At the centre of this binding site sits a glutamate, a negatively charged residue on an exposed strand of the target, with arginines, a methionine and greasy side chains around it. A good binder has to satisfy that charge and cover the oily surface beside it in the same footprint. The target is a Crp/Fnr family transcriptional regulator from unclassified Mesorhizobium, and the binder is a nanobody, a single antibody domain that makes contact mainly through three loops, CDR1, CDR2 and CDR3. Every structure and every outcome here is computed; nothing has been measured in a laboratory.

Both chains are numbered sequentially from their first residue, so the nanobody numbers do not follow an antibody scheme.

Target sequence: MPGKTTLPTRSVTDISALFKVLERRDDITPGDRAILEDGPWRTRDYEVGDEIVAEHSEPKESCVIVAGITGRTVTFADGRRQITALHIPGDFVDLHAFLLHVMDHNVVALAPARMAFIGHDRLRRITDSHQHLFRVLSTVLAVDAAIQRVWIACLGRRSAGAHLAHLICEMFLRMEVVGMTRGRSFEFPVTQSMLADTIGLSIVHLNRTLMELRRADLITWERKVVTITNWDRLARAAEFDGTYLNLRKEPR

Starting nanobody: QVQLVESGGGLVQAGGSLRLSCAASGIIFDLYTMAWYRQDPGKQRALVARIDTRGDTDYDDSVKGRFTISRDNAKNTVHLQMNSLKPEDTAVYYCNAVNEDLELDYWGQGTQVTVSS

Modelled complex:
Amino acid sequence: MPGKTTLPTRSVTDISALFKVLERRDDITPGDRAILEDGPWRTRDYEVGDEIVAEHSEPKESCVIVAGITGRTVTFADGRRQITALHIPGDFVDLHAFLLHVMDHNVVALAPARMAFIGHDRLRRITDSHQHLFRVLSTVLAVDAAIQRVWIACLGRRSAGAHLAHLICEMFLRMEVVGMTRGRSFEFPVTQSMLADTIGLSIVHLNRTLMELRRADLITWERKVVTITNWDRLARAAEFDGTYLNLRKEPR
Amino acid sequence: QVQLVESGGGLVQAGGSLRLSCAASGIIFDLYTMAWYRQDPGKQRALVARIDTRGDTDYDDSVKGRFTISRDNAKNTVHLQMNSLKPEDTAVYYCNAVNEDLELDYWGQGTQVTVSS
């Protein structure tokens, strides 16, 4: 019986994490914020494994994570899955669909998720009338692409240990922007299977790789809590250079 | 394991006071909105008080001015100070923890509060 009560929510249309992300990279005026916040936005809740955006669909909306974690996924004919992107609160998961018509991949909830949707007609009106917001949204797309290039390089050339270390560094910095860290710790409620699909390893190889990072005292990972023991040591193991995340405020 | 352990319940006469405590483990406590709910016999669980990660509080109208929620992030505890207790406050009180960014939701086992007339 305990634990059946509906989870209280802060706001049905709370997109404050989006603005933490945007404001980290640009000067977002109160006017800019008001225009984008006006939406209209609608929200929808998803359970783990739910498909938020389907491959081959032609969506008329794009969405931002209010809460949870999502993944871009490709599933192959033999049933194997690659997770090609992870997204957290404040991220658009499919902003590119505003400009490209057909989704070439799935977006799936990797944790219970709440998504806020904005219509492509509204985005068009905003970008027609507000050149700065168009540059702001274009920066979102450019950073998303930059992250994808780094993930390709990691999949192709980093050892399993360096790749996992790199992902943890990246996720820490991305979560820090939206206030999801405390000290060097964050909660990361993805399964080992999801993490294996992200890094491109078998579950067995992933578990071995995690054990190696723990034994080297580079991280702890207990339940859903990831702690980076020492940033410089983990970043060195990953050969991490965070420049691609563009975490400087530079007006556009 | 995430655990929320309530204490401080019991029997008290009307007009009296109790202080409920909830100790949390297995979470990054500072990232959680903490709350107390209560469940009357035969009814659904209802919000009593909530305190978010910034320390901002929210109370059900029936307890405003009588109950105070507080948190101690150093000790990973949340408290409910219940003053001027009435027989209608009799219920099982539950500690609740929510990571709103990840929709992680945890509940304690509950502690009985009984207010005699």

The glutamate is target E187. In the starting model, binder Y32 in CDR1 and N99 in CDR3 both hydrogen-bond to it, and the backbone of I28 in CDR1 does the same. Binder D30 forms a salt bridge with target R182, while L102 in CDR3 covers target I69, M180 and P189. Further along CDR3, E103 pairs with target R114. Each mutant below changes one binder residue in the current lead, which at first is this starting nanobody.

The first mutant carries E103→L. Per the model, E103→L probably lowers affinity for the target, and by a large margin. Position 103 lies in CDR3, where E103 bridges to target R114 and rests against target A67, with the acidic target D45 uncomfortably close. Leucine gives up the charge, and the model no longer settles on a trustworthy binding pose. Without one, there are no new contacts to explain so large a loss. The starting nanobody stays the current lead.

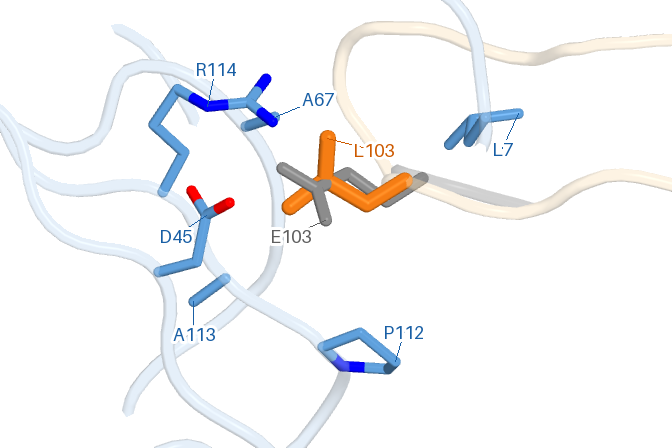
Close-up of E103→L laid onto the earlier design's pose, with the old side chain in gray, the new one in orange and target residues including A67 and R114 in blue. Here and below, any dashes link polar atoms that lie close in one sampled model; the text follows the consensus of the predictions, so the two can differ.

The next mutant carries L102→W. With L102→W, the predicted hold of the binder on the target loosens greatly. L102 is a CDR3 side chain that fits among target I69, M180, E187 and P189. Tryptophan is also largely nonpolar, but it is much bigger, and the model finds no reliable pose for it. A plausible reading is that the space filled by leucine cannot take the extra bulk. The current lead is unchanged.

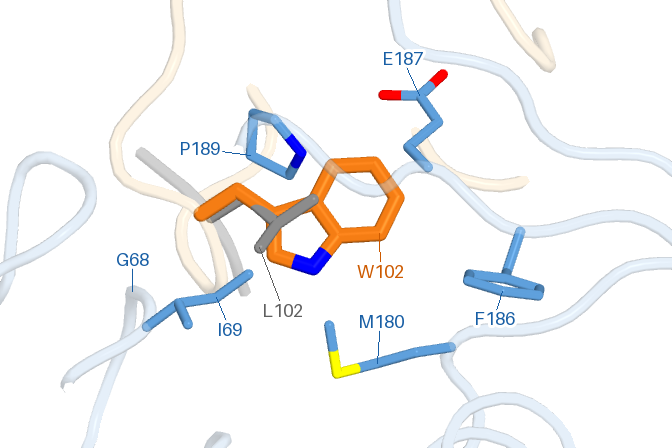
Close-up of L102→W laid onto the earlier design's pose, with target I69, M180, E187 and P189 among the residues drawn.

Now D101→N, also in CDR3. Following D101→N, the complex with the target is predicted to be more stable, a plain improvement. D101 touches target M180, and its backbone shares a hydrogen bond with the backbone of target G68. N101 keeps both contacts, while binder Y37, in the framework, loses its contact with target T5. The contact list therefore shows no gain. What does change is charge: asparagine is close to aspartate in size but neutral, and perhaps a neutral side chain is more at ease here. This mutant becomes the current lead.

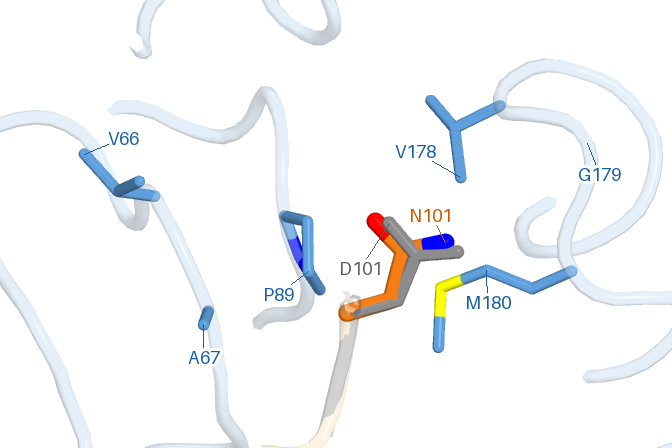
Close-up of D101→N, with target M180, G179 and V178 among the residues drawn.

With N101 in place, the next mutation is E103→D. Per the model, E103→D probably does not alter affinity for the target. Aspartate keeps the negative charge of glutamate on a shorter side chain. The salt bridge to target R114 disappears, and only light contact with target A67 and P112 remains. Losing a salt bridge at so little predicted cost suggests that it adds little overall, perhaps because the acid also sits near the like-charged target D45. The current lead keeps E103.

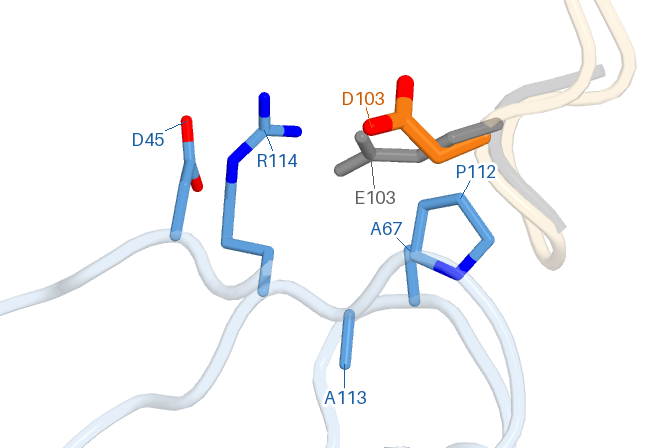
Close-up of E103→D, with target D45, A67, P112, A113 and R114 drawn.

In CDR1, the next mutant carries I27→A. With I27→A, the predicted hold of the binder on the target loosens greatly. I27 has only a glancing contact with target E187, so little direct binding surface is at stake, yet the model loses its confident pose. The contacts do not explain this. One inference is that the larger nonpolar side chain helps to support the CDR1 loop, a job that alanine is too small to do. I27 stays in the current lead.

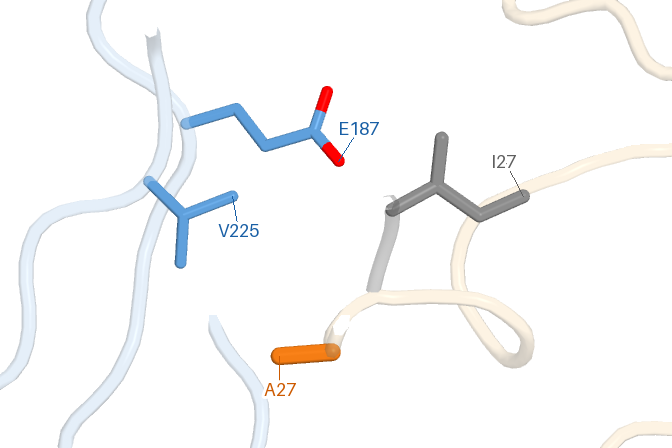
Close-up of I27→A laid onto the earlier design's pose, with target E187 and V225 drawn.

Back in CDR3, the next mutation is L104→I. Following L104→I, the complex with the target is predicted to be much less stable. L104 lies at the edge of the interface, lightly touching target E187 and K224. Isoleucine has the same number of atoms and is just as nonpolar, but it branches closer to the backbone. That difference in shape may matter to the loop, although the light contacts do not account for losing a dependable pose altogether. The current lead stands.

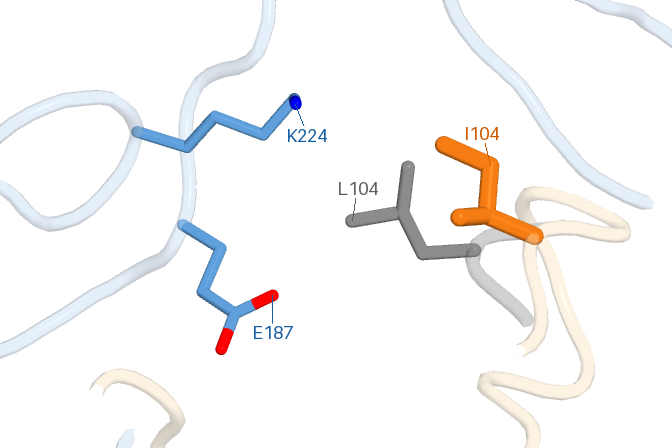
Close-up of L104→I laid onto the earlier design's pose, with target E187 and K224 drawn.

At the start of the same loop, the next mutant carries V98→D. Per the model, V98→D probably does not alter affinity for the target. In the current lead V98 has no lasting contact with the target, and D98 only grazes target K4. Opposite charges should attract, but so slight a contact may be worth little. A few contacts appear elsewhere: the backbone of binder Q1 hydrogen-bonds to target R223, E103 reaches target P112, and L104 reaches target P189. They bring no clear predicted benefit, and V98 is kept.

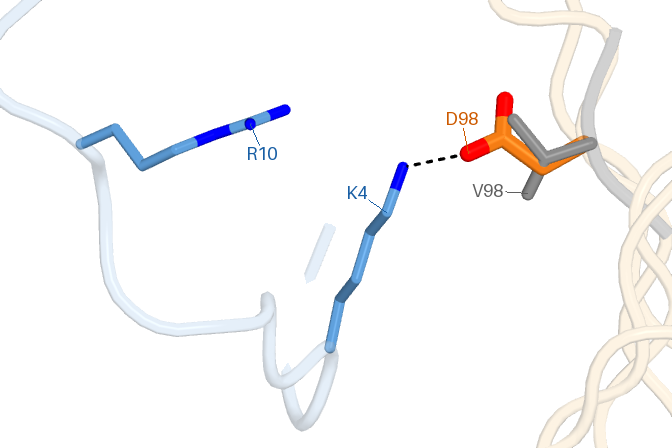
Close-up of V98→D, with target K4 and R10 drawn.

The next mutation, D30→K, reverses a charge in CDR1. With D30→K, the predicted hold of the binder on the target loosens greatly. D30 lies against target R182 and forms a salt bridge with it. Lysine is positive, as is arginine, so the mutation replaces an attraction with a likely repulsion. The model no longer offers a credible pose, which fits that reading. The current lead keeps D30.

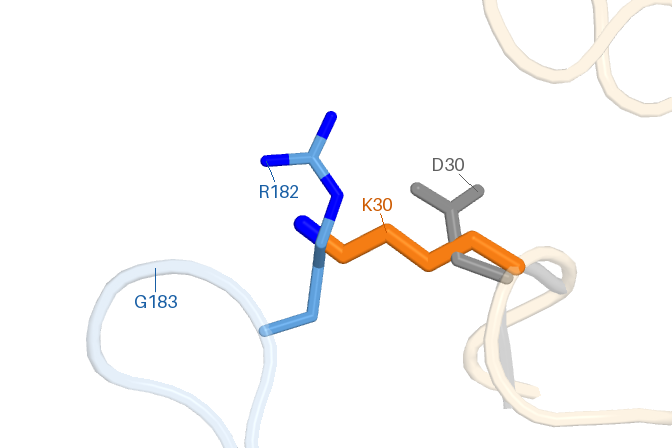
Close-up of D30→K laid onto the earlier design's pose, with target R182 and G183 drawn.

The next mutant revisits E103→L, this time with N101 already in place. Following E103→L, the complex with the target is predicted to be more stable, again a plain improvement. The salt bridge to target R114 is gone, and so is the acid near target D45. In exchange, L103 covers target A67, P112, A113 and the side of R114, a broader contact than glutamate makes. Nonpolar contact may repay the lost charge pairing. The same mutation fails badly beside D101, and the two backgrounds differ only at position 101, so its effect appears to depend on that neighbor, though the contacts do not show how. This mutant becomes the current lead.

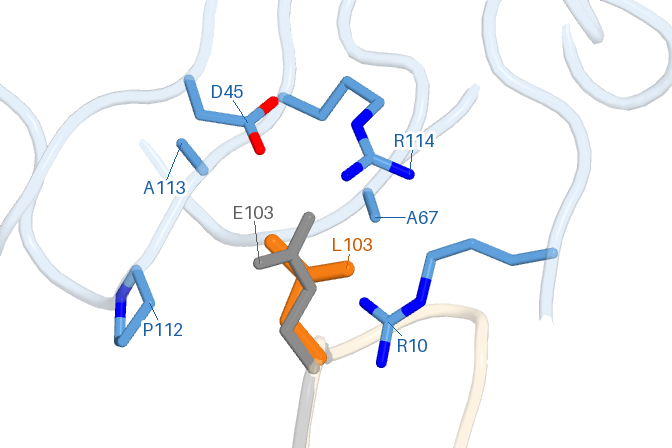
Close-up of E103→L in the N101 background, with target D45, A67, P112, A113 and R114 among the residues drawn.

In CDR1, the next mutation is I28→Y. Per the model, I28→Y probably lowers affinity for the target, and by a large margin. I28 nestles among target R182, S185, F186, E187 and V225, while its backbone hydrogen-bonds to E187. Tyrosine brings a large aromatic ring and a polar hydroxyl, and the model cannot place the binder with confidence. The likely problem is a side chain too large for a closely fitted spot. I28 remains in the current lead.

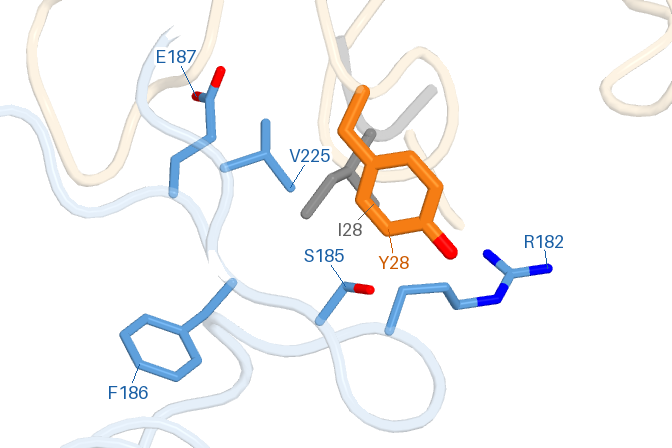
Close-up of I28→Y, with target R182, S185, F186, E187 and V225 drawn.

The next mutant carries L102→S in CDR3. With L102→S, the predicted hold of the binder on the target loosens greatly. In the current lead L102 covers target G68, I69, M180, E187 and P189. Serine is small and polar, so it cannot fill the same space or offer the same nonpolar surface, and the confident pose is lost. Tryptophan fails here by being larger; serine probably fails by being too small and too polar. L102 is kept.

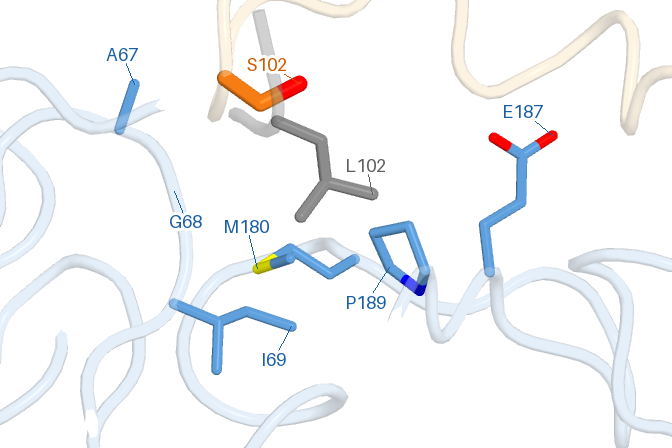
Close-up of L102→S laid onto the earlier design's pose, with target G68, I69, M180, E187 and P189 among the residues drawn.

The next mutation is I27→G in CDR1. Following I27→G, the complex with the target is predicted to be much less stable. Glycine removes the side chain entirely, and with it the faint contact with target E187. As with alanine, the model finds no firm pose, and the missing contact is too small to explain the damage. Both results fit the idea that I27 supports its own loop, though neither proves it. The current lead does not change.

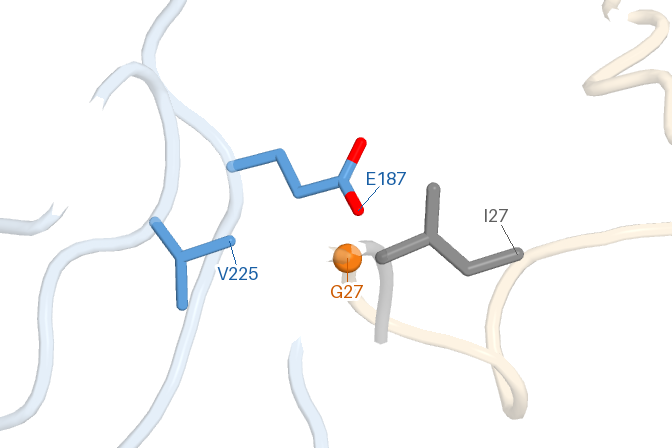
Close-up of I27→G laid onto the earlier design's pose, with target E187 and V225 drawn.

At position 101 in CDR3, the next mutant carries N101→E. Per the model, N101→E probably lowers affinity for the target, and by a large margin. N101 touches target M180 and shares a backbone hydrogen bond with target G68. Glutamate is longer and negatively charged, and no convincing pose survives. Charge, length or both could be to blame, but the result agrees with the earlier preference for neutral asparagine over aspartate. N101 stays.

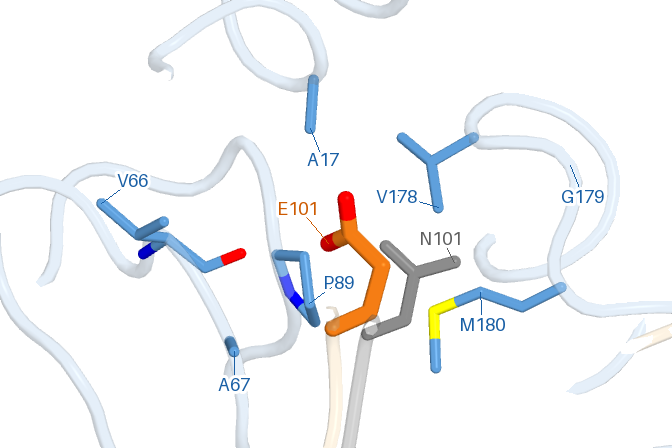
Close-up of N101→E laid onto the earlier design's pose, with target G68's neighbor A67 and M180 among the residues drawn.

Next comes L103→W, at the CDR3 position now held by leucine. With L103→W, the predicted hold of the binder on the target loosens, plainly though not drastically. The tryptophan still rests against target A67, P112 and R114 but loses target A113. Here the model does keep a pose, so the new side chain is tolerated rather than excluded. Its greater bulk probably suits this surface less well than the compact leucine. L103 is retained.

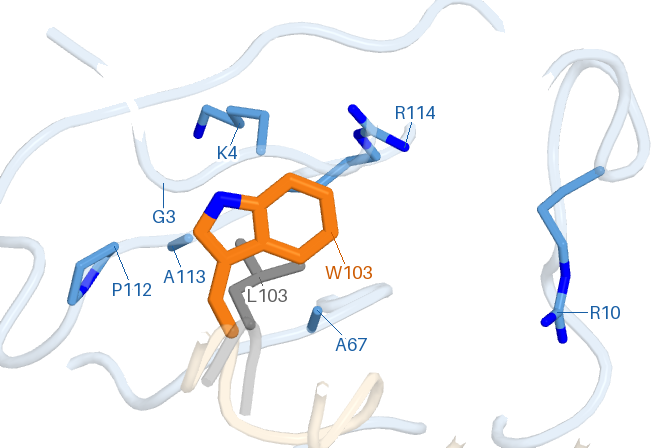
Close-up of L103→W, with target A67, P112, A113 and R114 among the residues drawn.

The next mutant carries I28→T in CDR1. Following I28→T, the complex with the target is predicted to be much less stable. Threonine keeps the backbone hydrogen bond to target E187, adds another hydrogen bond to it and still touches target R182. It loses target S185, F186 and V225, and the whole pose shifts. The extra hydrogen bond evidently does not make up for this, probably because threonine offers less nonpolar surface than isoleucine. The current lead keeps I28.

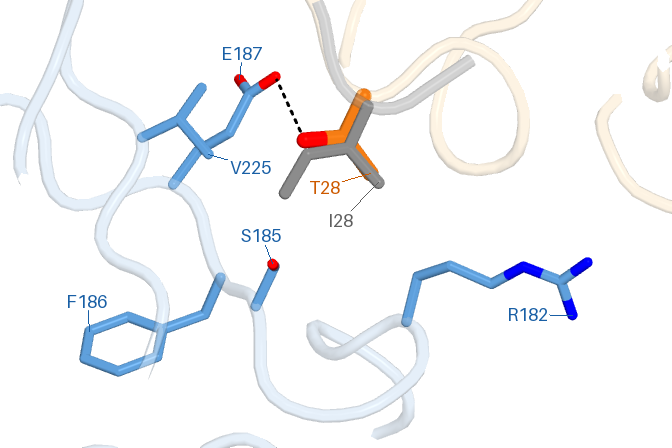
Close-up of I28→T, with target R182, S185, F186, E187 and V225 drawn.

In CDR2, the next mutation is D58→H. Per the model, D58→H probably does not alter affinity for the target. D58 rests against target L7, and H58 makes no lasting contact with the target at all. That the prediction barely moves suggests the contact with L7 contributes little. D58 is kept.

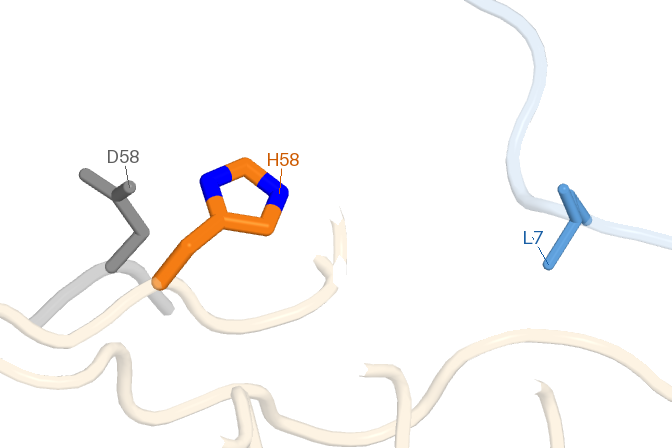
Close-up of D58→H, with target L7 drawn.

The overall best is therefore the nanobody with two mutations, D101→N and E103→L, and it is predicted to be far better than the starting one.

Best nanobody: QVQLVESGGGLVQAGGSLRLSCAASGIIFDLYTMAWYRQDPGKQRALVARIDTRGDTDYDDSVKGRFTISRDNAKNTVHLQMNSLKPEDTAVYYCNAVNENLLLDYWGQGTQVTVSS

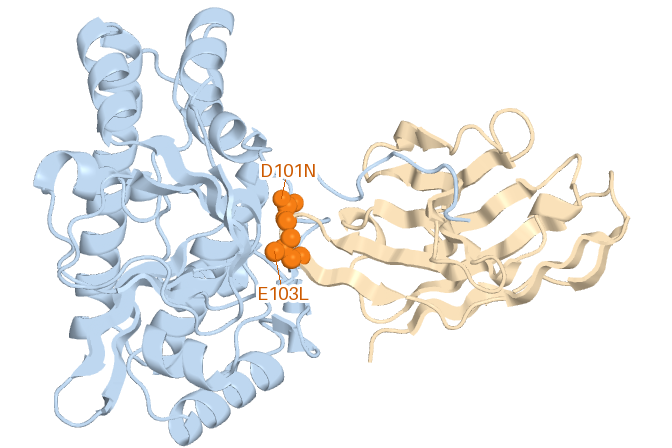
The whole final complex, with the target in pale blue, the binder in pale orange and the side chains that differ from the start as orange spheres.

What does this target want from a binder? The predictions favor a nonpolar core flanked by a few well-placed polar contacts. At binder position 28, they favor isoleucine against target F186 and V225; tyrosine and threonine both do much worse. At 102, they favor leucine over target I69, M180 and P189, with neither the bulk of tryptophan nor the small, polar serine. At 30, an acid suits target R182, and a positive charge is best avoided.

At 101, a neutral asparagine is preferred to either acid. At 103, leucine is the best choice seen beside N101, ahead of glutamate and tryptophan, but beside D101 it is predicted to fail, so the two positions are best chosen together. Positions 27 and 104 are sensitive out of proportion to their contacts: keep isoleucine at the first and leucine at the second. Positions 98 and 58 tolerate the single changes tried and offer little predicted gain. Binder Y32 and N99 still hydrogen-bond to target E187 in the best model; neither is varied here, so keeping them is a sensible default rather than a tested rule.